# Nanobody designs against an HPt domain-containing protein

The target was an HPt domain-containing protein from a Syntrophobacteraceae bacterium.

Target sequence: MERVEGDRELLRELLHLYFQEYPKLLAGISLAIDSRQADHVERLAHSLKSALLNLSAKPAADAAYHVERLGRDSKFQEAAASLTLLKKQLEVLHNAMVQHLKTSLP

Starting nanobody, numbered sequentially like the target: QVQLVESGGGLVQAEGSLRLSCLVSGDTSRAVSLGWYRQAPGKQREFVARILRSGRTDYADSVRGRFTISKDNSKKTLYLQMGSLQPEDTAVYYCRLLGLNAYWGQGTQVTVSS

Computed backbone of the complex, before any changes:
């Protein structure tokens, strides 16, 4: 079992990576929807879902899973709408994660 | 994507040594940590050792002092040097890369006979 100190450094490293990458994933999903590339929507949304689960962000991960399924089923209009909602949730999550780093880490 | 291939497992006598290798292929520039886990028959997979991007290493209490994790970035290889092996170290050993996603190897069997 990992130690608390190791968990905090690991979380910081994961959050830094997440902050660098999630905007790219969102942009990629948007482009894949616009291009009607179902497998790309599914793959990129899956990656975002997995990242959110690694960060224990279950509600946001569920929202990413919804986009993943809509992409798999080629429901691009619904995927675009779902992506807009996901972007808002991720913005709220981003701010919460920044605040968490400021108040919880030594 | 990322692929992990373990090697170096085998049968060894108690008090013996083995060195496990994990070849990491694909884009590893975003790895947060690399590590080793193991699973003995009938047990849950358990943490053994990891090395973070910062270079910090962590070990399970059961292996501290006997195992050493290291990496060679030029060869894209993670190592686990295992010394003073005991029968309870018998398990399938898995390499893990943690980044935005987690990636696992297929594992290598280590068997320590008494």
């Amino acid at each position: 079992m990992e130690r608390v100190e190791g968990d905090r450094e690991l979380l910081r490293e994961l959050l830094h990576l997440y902050f660098q990458e999630y905007p790219k994933l969102l942009a990629g999903i948007s482009l894949a929807i616009d291009s009607r590339q179902a497998d790309h929507v599914e793959r990129l949304a899956h990656s975002l879902k997995s990242a959110l689960l690694n960060l224990s962000a279950k509600p946001a991960a569920d929202a990413a899973y919804h986009v993943e399924r809509l992409g798999r089923d080629s429901k691009f209009q619904e995927a675009a709408a779902s992506l807009t909602l996901l972007k808002k949730q991720l913005e709220v999550l981003h701010n919460a994660m920044v605040q968490h780093l400021k108040t919880s880490l030594p | 994507q990322v692929q992990l291939v373990e090697s170096g497992g085998g049968l060894v006598q108690a008090e013996g040594s083995l060195r496990l290798s994990c070849l990491v292929s694909g884009d590893t520039s975003r790895a947060v940590s690399l590590g080793w886990y193991r699973q003995a028959p009938g047990k849950q997979r358990e943490f053994v050792a990891r090395i973070l991007r910062s270079g910090r290493t962590d070990y399970a209490d059961s292996v501290r002092g006997r195992f050493t994790i290291s990496k060679d970035n030029s060869k894209k290889t993670l190592y686990l040097q295992m010394g003073s092996l005991q029968p309870e170290d018998t398990a399938v050993y898995y390499c893990r890369l943690l980044g935005l996603n987690a990636y696992w190897g297929q594992g290598t069997q280590v068997t320590v006979s008494s």

All structures and outcomes were computed, and none was tested experimentally.

## 1. Gly99Ala

Gly99Ala left predicted binding about level with the starting design, which remained the running best. Glycine and alanine at this CDR3 position both only grazed target Leu14, Leu17 and Asn54, so the added methyl group appeared to be tolerated without finding useful packing.

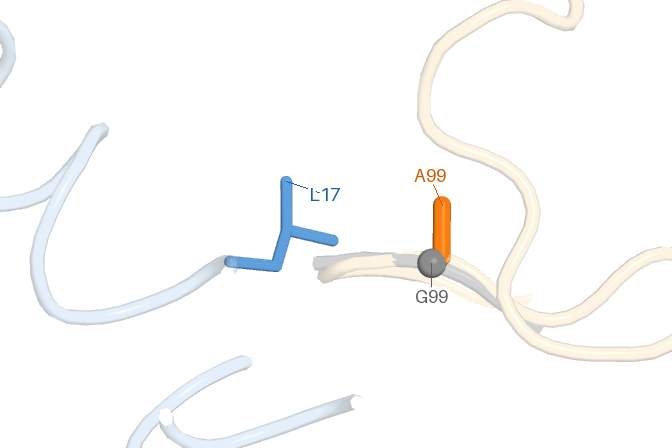
Gly99Ala beside target Leu17, with the old side chain in gray, the new one in orange and target residues in blue. These views use one predicted model apiece and draw its polar contacts as dashes; some don't hold up in repeat predictions, and the text doesn't count them.

## 2. Leu98Gly/Leu100Trp

Leu98Gly/Leu100Trp was a downgrade to predicted binding. In CDR3, Trp100 kept the leucine's packing against target Leu17, Tyr18, Glu21 and Ala51, reached Leu25 and hydrogen-bonded to Ser47, but lost the backbone hydrogen bond to Asn54. Gly98 gave up packing on target Leu10 and Leu14, a hydrophobic loss that may have outweighed the tryptophan's new contacts.

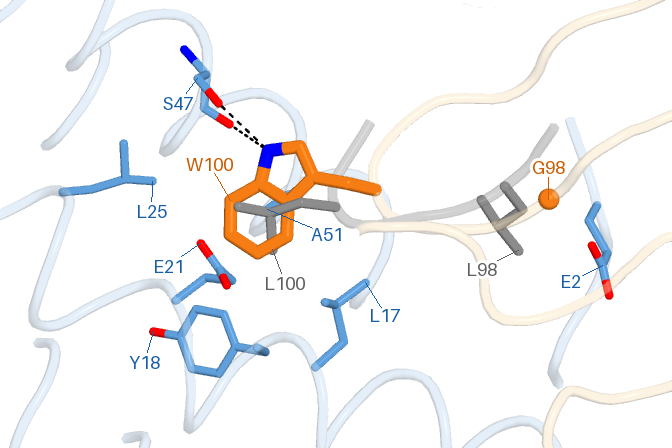
Leu98Gly/Leu100Trp with target Glu2, Leu17, Tyr18, Glu21, Leu25, Ser47 and Ala51.

## 3. Arg30Ile/Arg50Ala

Here Arg30Ile/Arg50Ala was examined, and predicted binding was diminished. Arg30 in CDR1 had formed a salt bridge with target Glu21, and Arg50 in CDR2 another with Glu2. Ile30 merely brushed target Leu17, Ala50 rested on Val4, and the nanobody shifted position. Removing positive charges from an interface with an acidic surface was a plausible cause.

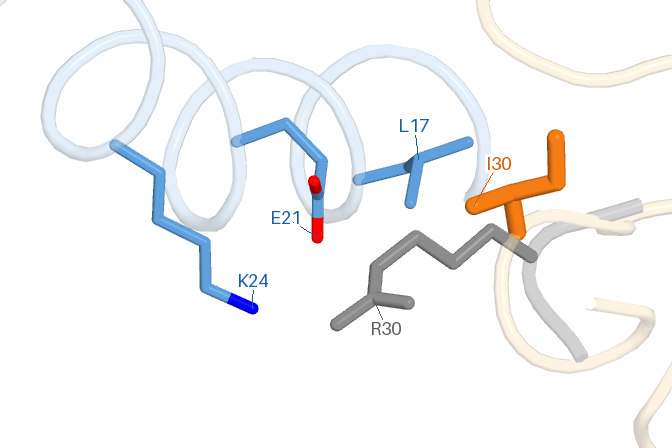
Arg30Ile with target Leu17, Glu21 and Lys24.

## 4. Arg53Pro/Leu100Phe

Variant Arg53Pro/Leu100Phe was predicted to be affinity-preserving and was not carried forward. Pro53 in CDR2 lost the arginine's marginal contact with target Glu13. Phe100 extended the leucine's packing to target Tyr22 and Leu25 but lacked its backbone hydrogen bond to Asn54. The site evidently had room for a ring, although the pair brought no net benefit.

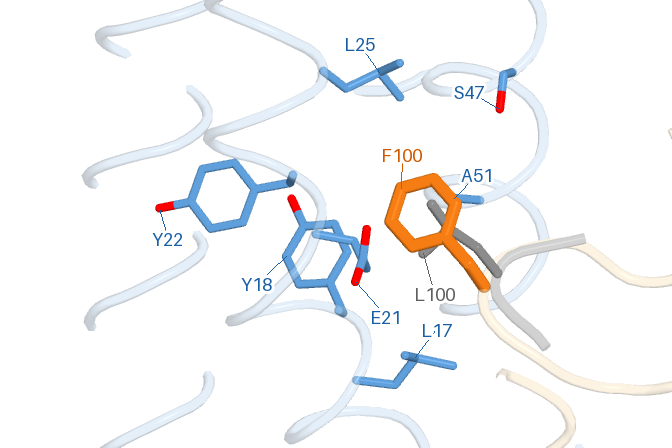
Leu100Phe with target Leu17, Tyr18, Glu21, Tyr22, Leu25 and Ala51.

## 5. Ser29Tyr/Ser54Arg

For Ser29Tyr/Ser54Arg, the predicted consequence for complex formation was a gain, making it the running best. The contacts did not readily explain this. CDR1 position 29 had no stable target contact before or after, and CDR2 position 54 exchanged a hydrogen bond to target Glu9 for loose proximity to Glu9 and Glu13. Longer-range attraction between arginine and these glutamates may have helped.

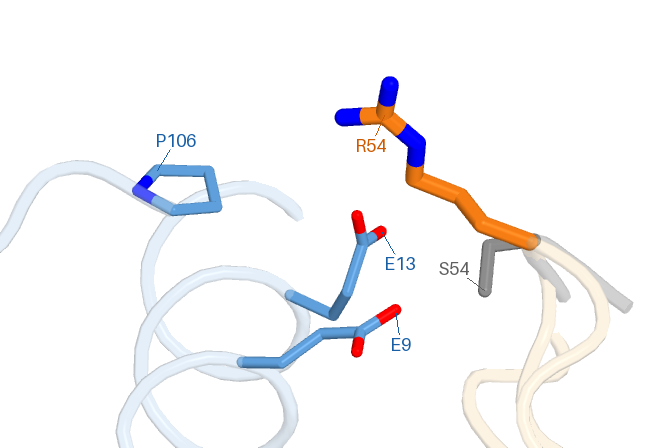
Ser54Arg near target Glu9 and Glu13.

## 6. Ser33Asn/Arg53Leu

With Ser33Asn/Arg53Leu, predicted binding deteriorated sharply. Ser33 in CDR1 had hydrogen-bonded to target Glu2, whereas Asn33 only skimmed Leu10. Leu53, like the arginine, lay at the fringe of target Glu13. The lost hydrogen bond and charge could both have mattered, though the earlier design containing Pro53 had shed that charge without net harm.

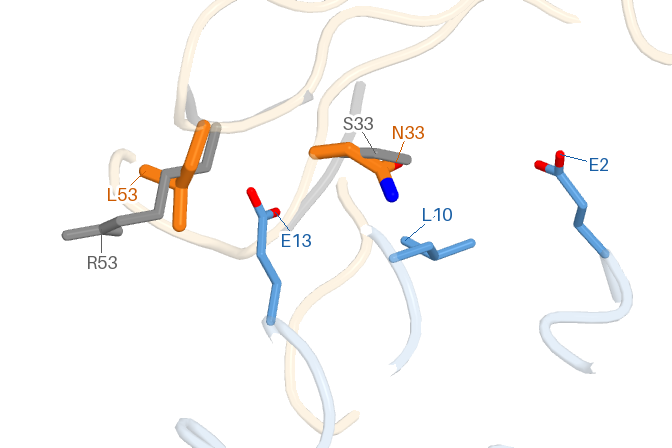
Ser33Asn/Arg53Leu with target Glu2, Leu10 and Glu13.

## 7. Arg54Glu/Leu98Phe

Arg54Glu/Leu98Phe amounted to a major downgrade in predicted binding. Glu54 placed a negative charge close to target Glu9 and Glu13, while Phe98 retained packing on target Leu14 and added Val4. Charge repulsion was a likely contributor, but a poor fit of the larger ring could not be excluded.

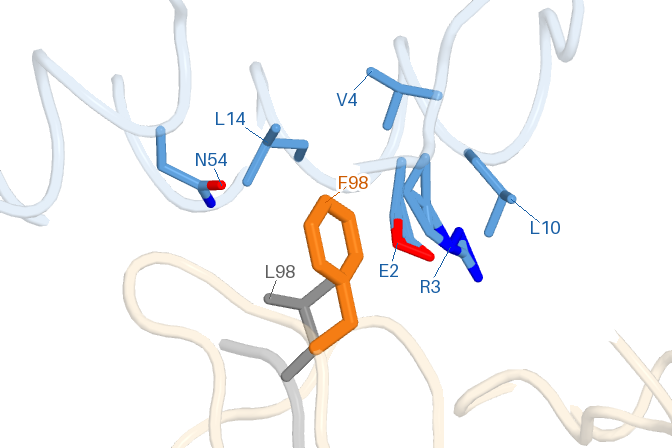
Leu98Phe with target Val4, Leu10 and Leu14.

## 8. Arg30Ile/Leu98Pro

When Arg30Ile/Leu98Pro was examined, predicted binding was greatly diminished. No reliable binding geometry emerged, so the new contacts could not be assessed. The mutations removed the arginine that paired with target Glu21 and the leucine that lay against target Leu14, and proline may also have distorted CDR3.

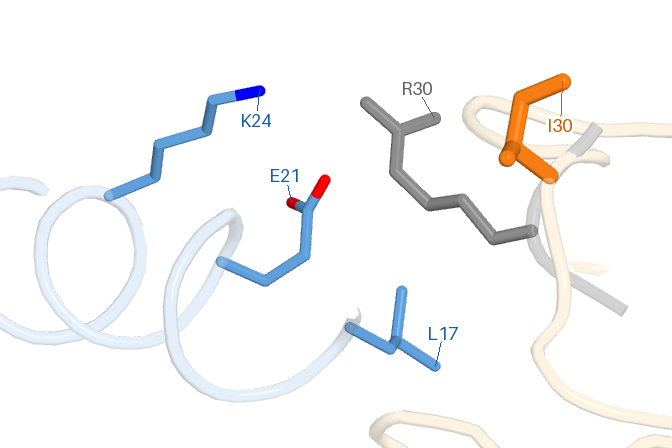
Arg30Ile with target Leu17, Glu21 and Lys24.

## 9. Asn101Tyr

Variant Asn101Tyr was classed as affinity-enhancing in the prediction and became the running best. Asn101 in CDR3 had made only glancing contact with target Ser47, Ser50, Ala51 and Asn54. Tyrosine packed against Ser47, Ser50 and Ala51, and binder Gly99 gained a backbone hydrogen bond to target Asn54. These small helical residues probably left a shallow surface suited to a flat ring.

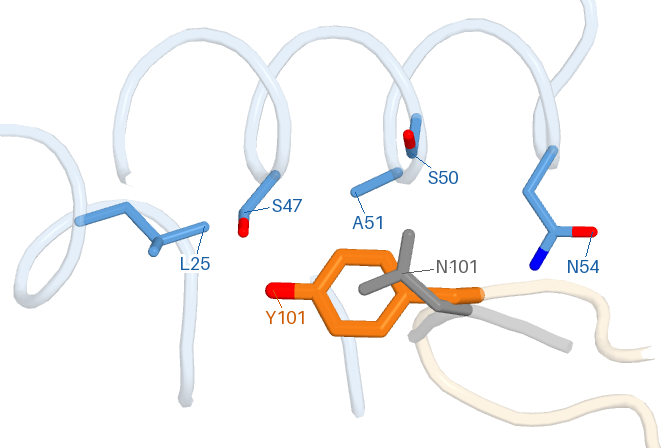
Asn101Tyr with target Ser47, Ser50, Ala51 and Asn54.

## 10. Ser33Gly

The computed consequence of Ser33Gly for complex formation was a loss. Ser33 had only lightly touched target Leu10 in the running best, and glycine made no lasting contact. Binder Val32 gained packing on Leu10, but binder Arg30, Leu52 and Leu98 lost theirs on target Leu17, Glu9 and Leu14, respectively. Serine may therefore have helped position the surrounding loops.

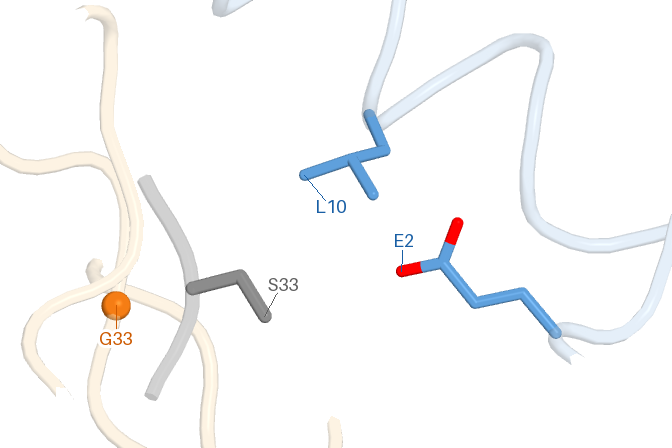
Ser33Gly with target Glu2 and Leu10.

## 11. Arg30Lys/Asp58Ser

With Arg30Lys/Asp58Ser, predicted binding improved, and the design became the running best. Lys30 preserved the salt bridge to target Glu21 and packing on Leu17, lost a hydrogen bond to Gln20, and added packing on Glu21. Ser58 in CDR2 removed a negative charge near target Asp7. Binder Arg50 and Leu98 also gained packing on target Leu10, and binder Arg56 on Glu9. Relief of repulsion was plausible, but neither mutation was tested alone.

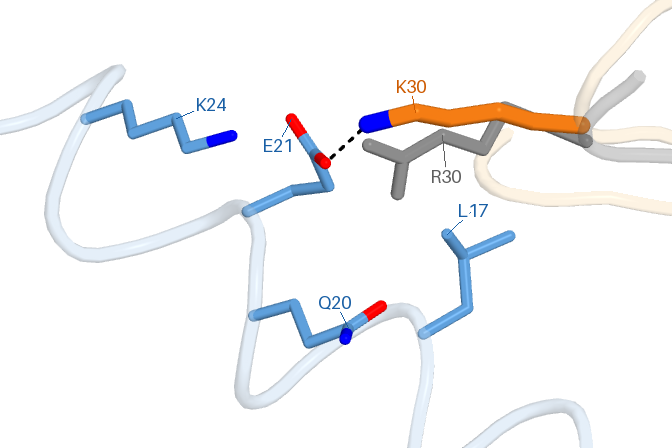
Arg30Lys with target Leu17, Gln20, Glu21 and Lys24.

## 12. Tyr101Asn

The reversion Tyr101Asn was a severe downgrade to predicted binding. Close packing on target Ser47, Ser50 and Ala51 gave way to weak contact, supporting the inference that the tyrosine's broad surface mattered there.

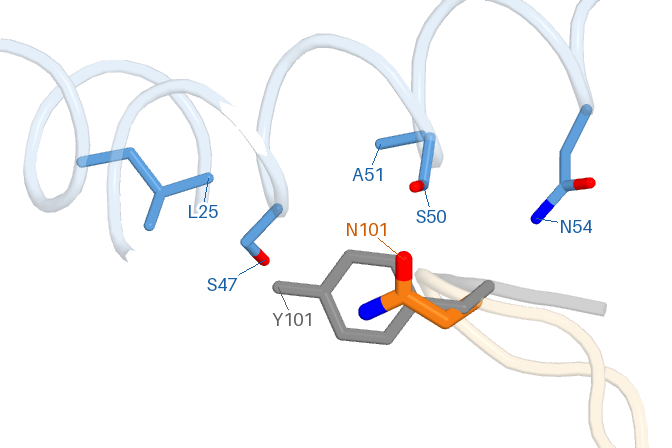
Tyr101Asn with target Ser47, Ser50, Ala51 and Asn54.

## 13. Arg50Asn/Tyr101Val

Here Arg50Asn/Tyr101Val was examined, and modelled binding was strongly diminished. Arg50 had formed salt bridges with target Glu5 and Asp7 and packed on Leu10, all of which asparagine lost. Binder Arg56 also lost its salt bridge to Asp7. Val101 packed only on target Ser50. Two separate parts of the interface thus lost contacts, and either could have driven the decline.

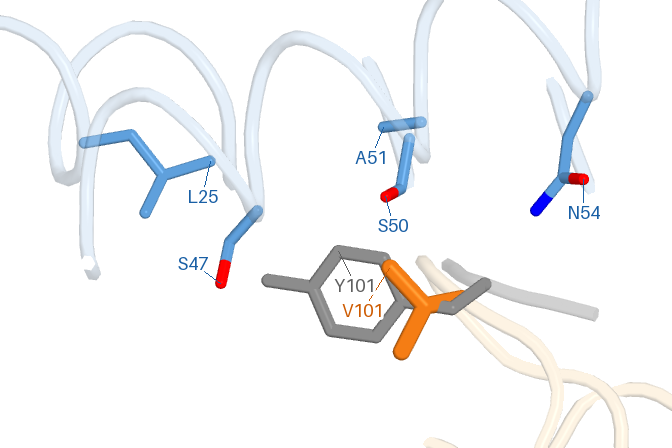
Tyr101Val with target Ser47, Ser50 and Ala51.

## 14. Gly99Gln

Variant Gly99Gln was predicted to be strongly affinity-lowering. Glutamine lost the backbone hydrogen bond to target Asn54 and scarcely reached Leu14 and Leu17. Binder Val32, Leu98 and Tyr101 lost packing on target Leu14, Leu10 and Ala51, respectively. Since alanine had been tolerated in the starting design, the longer side chain probably kept CDR3 from seating closely.

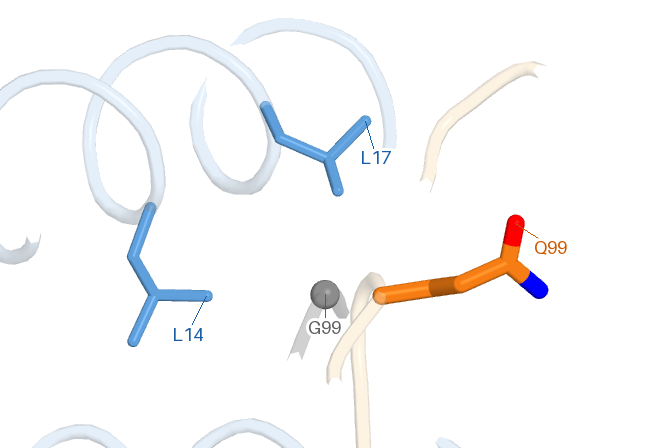
Gly99Gln with target Leu14 and Leu17.

## 15. Leu98Gly/Leu100Ile

For Leu98Gly/Leu100Ile, the predicted consequence for complex formation was a large loss. Ile100 reproduced the leucine's contacts, including the backbone hydrogen bond to target Asn54, whereas Gly98 abandoned target Leu10 and Leu14. This pointed toward the missing side chain at position 98, although isoleucine's different branching might also have contributed.

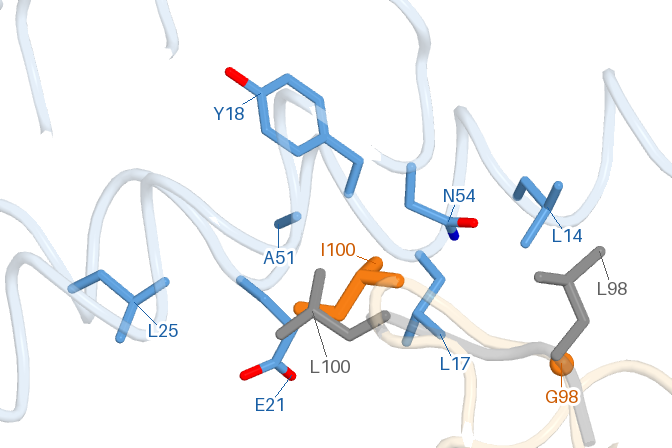
Leu98Gly/Leu100Ile with target Leu14, Leu17, Tyr18, Glu21, Ala51 and Asn54.

## 16. Arg50Ser/Leu98Ala

With Arg50Ser/Leu98Ala, predicted binding fell far below the running best. Ser50 lost the salt bridges to target Glu5 and Asp7, Ala98 retained only a faint contact with Leu14, and neither packed on Leu10. The short side chains apparently sacrificed both charge pairing and hydrophobic cover.

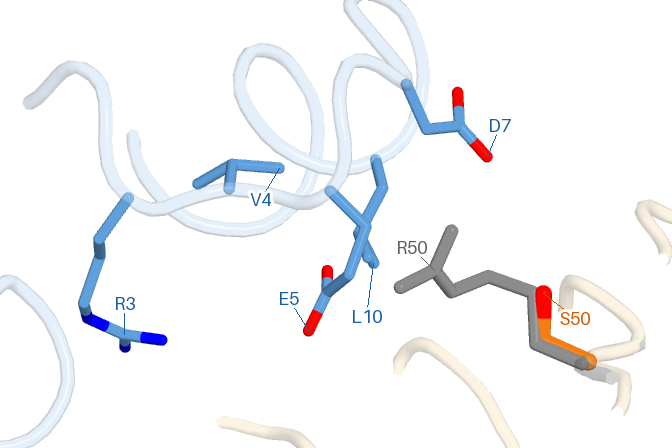
Arg50Ser with target Glu5, Asp7 and Leu10.

## 17. Gly99Arg/Leu100Lys

Gly99Arg/Leu100Lys represented a steep downgrade in expected binding, and the nanobody could not be placed with confidence. Both original residues had made backbone hydrogen bonds to target Asn54, and Leu100 had nestled against Leu17, Tyr18, Glu21 and Ala51. Long, charged side chains probably suited this close, largely hydrophobic site poorly, despite the nearby glutamate.

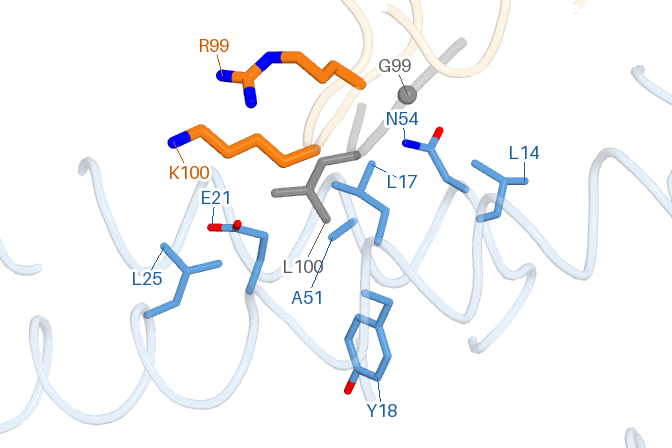
Gly99Arg/Leu100Lys with target Leu14, Leu17, Tyr18, Glu21, Ala51 and Asn54.

## 18. Tyr101Leu

When Tyr101Leu was examined, predicted binding was markedly diminished. Leucine still packed on target Ser47 and Ser50 but not on Ala51, and binder Arg56 lost its salt bridge to target Asp7. Hydrophobicity alone thus seemed insufficient to replace the tyrosine.

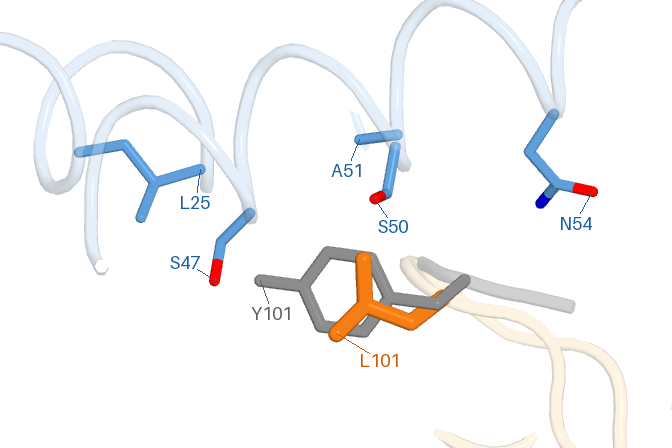
Tyr101Leu with target Ser47, Ser50 and Ala51.

## Best design and the target's preferences

The best design overall was design 11, carrying Ser29Tyr/Arg30Lys/Ser54Arg/Asp58Ser/Asn101Tyr. Its interface was modelled with confidence, and its predicted binding far exceeded that of the starting nanobody.

Final sequence: QVQLVESGGGLVQAEGSLRLSCLVSGDTYKAVSLGWYRQAPGKQREFVARILRRGRTSYADSVRGRFTISKDNSKKTLYLQMGSLQPEDTAVYYCRLLGLYAYWGQGTQVTVSS

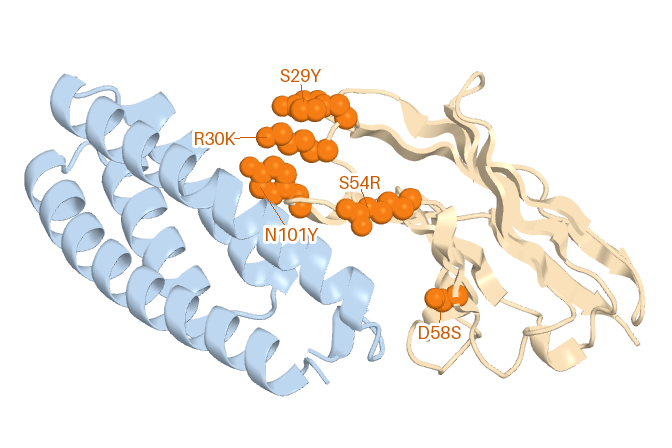
The final complex, with the target in pale blue, the binder in pale orange and side chains that differ from the start as orange spheres.

The predictions favored a close-fitting, hydrophobic CDR3 against the target's helices. Binder Leu98 covered target Leu10 and Leu14, supported by binder Val32 on Leu14, while binder Leu100 occupied the site formed by target Leu17, Tyr18, Glu21 and Ala51. A small residue at binder position 99 appeared to let the backbone approach target Asn54. The clearest preference, established by single mutations, was for tyrosine at binder position 101, over target Ser47, Ser50 and Ala51.

Around this core, the predictions favored positive charges facing the target's acidic residues. Binder Lys30 paired with target Glu21, Arg50 with the loop residues Glu5 and Asp7, Arg53 with Glu13, and Arg56 with Asp7 and Glu9. Framework Tyr37 and Phe47 of the binder also enclosed target Glu5.

Predicted binding suffered with glycine at binder position 33, glutamine at 99, and asparagine or leucine at 101. On evidence from combined mutations only, the predictions also argued against acidic residues at binder positions 54 and 58, loss of the positive charge at 30 or 50, replacement of Leu98, and charged side chains at 99 and 100.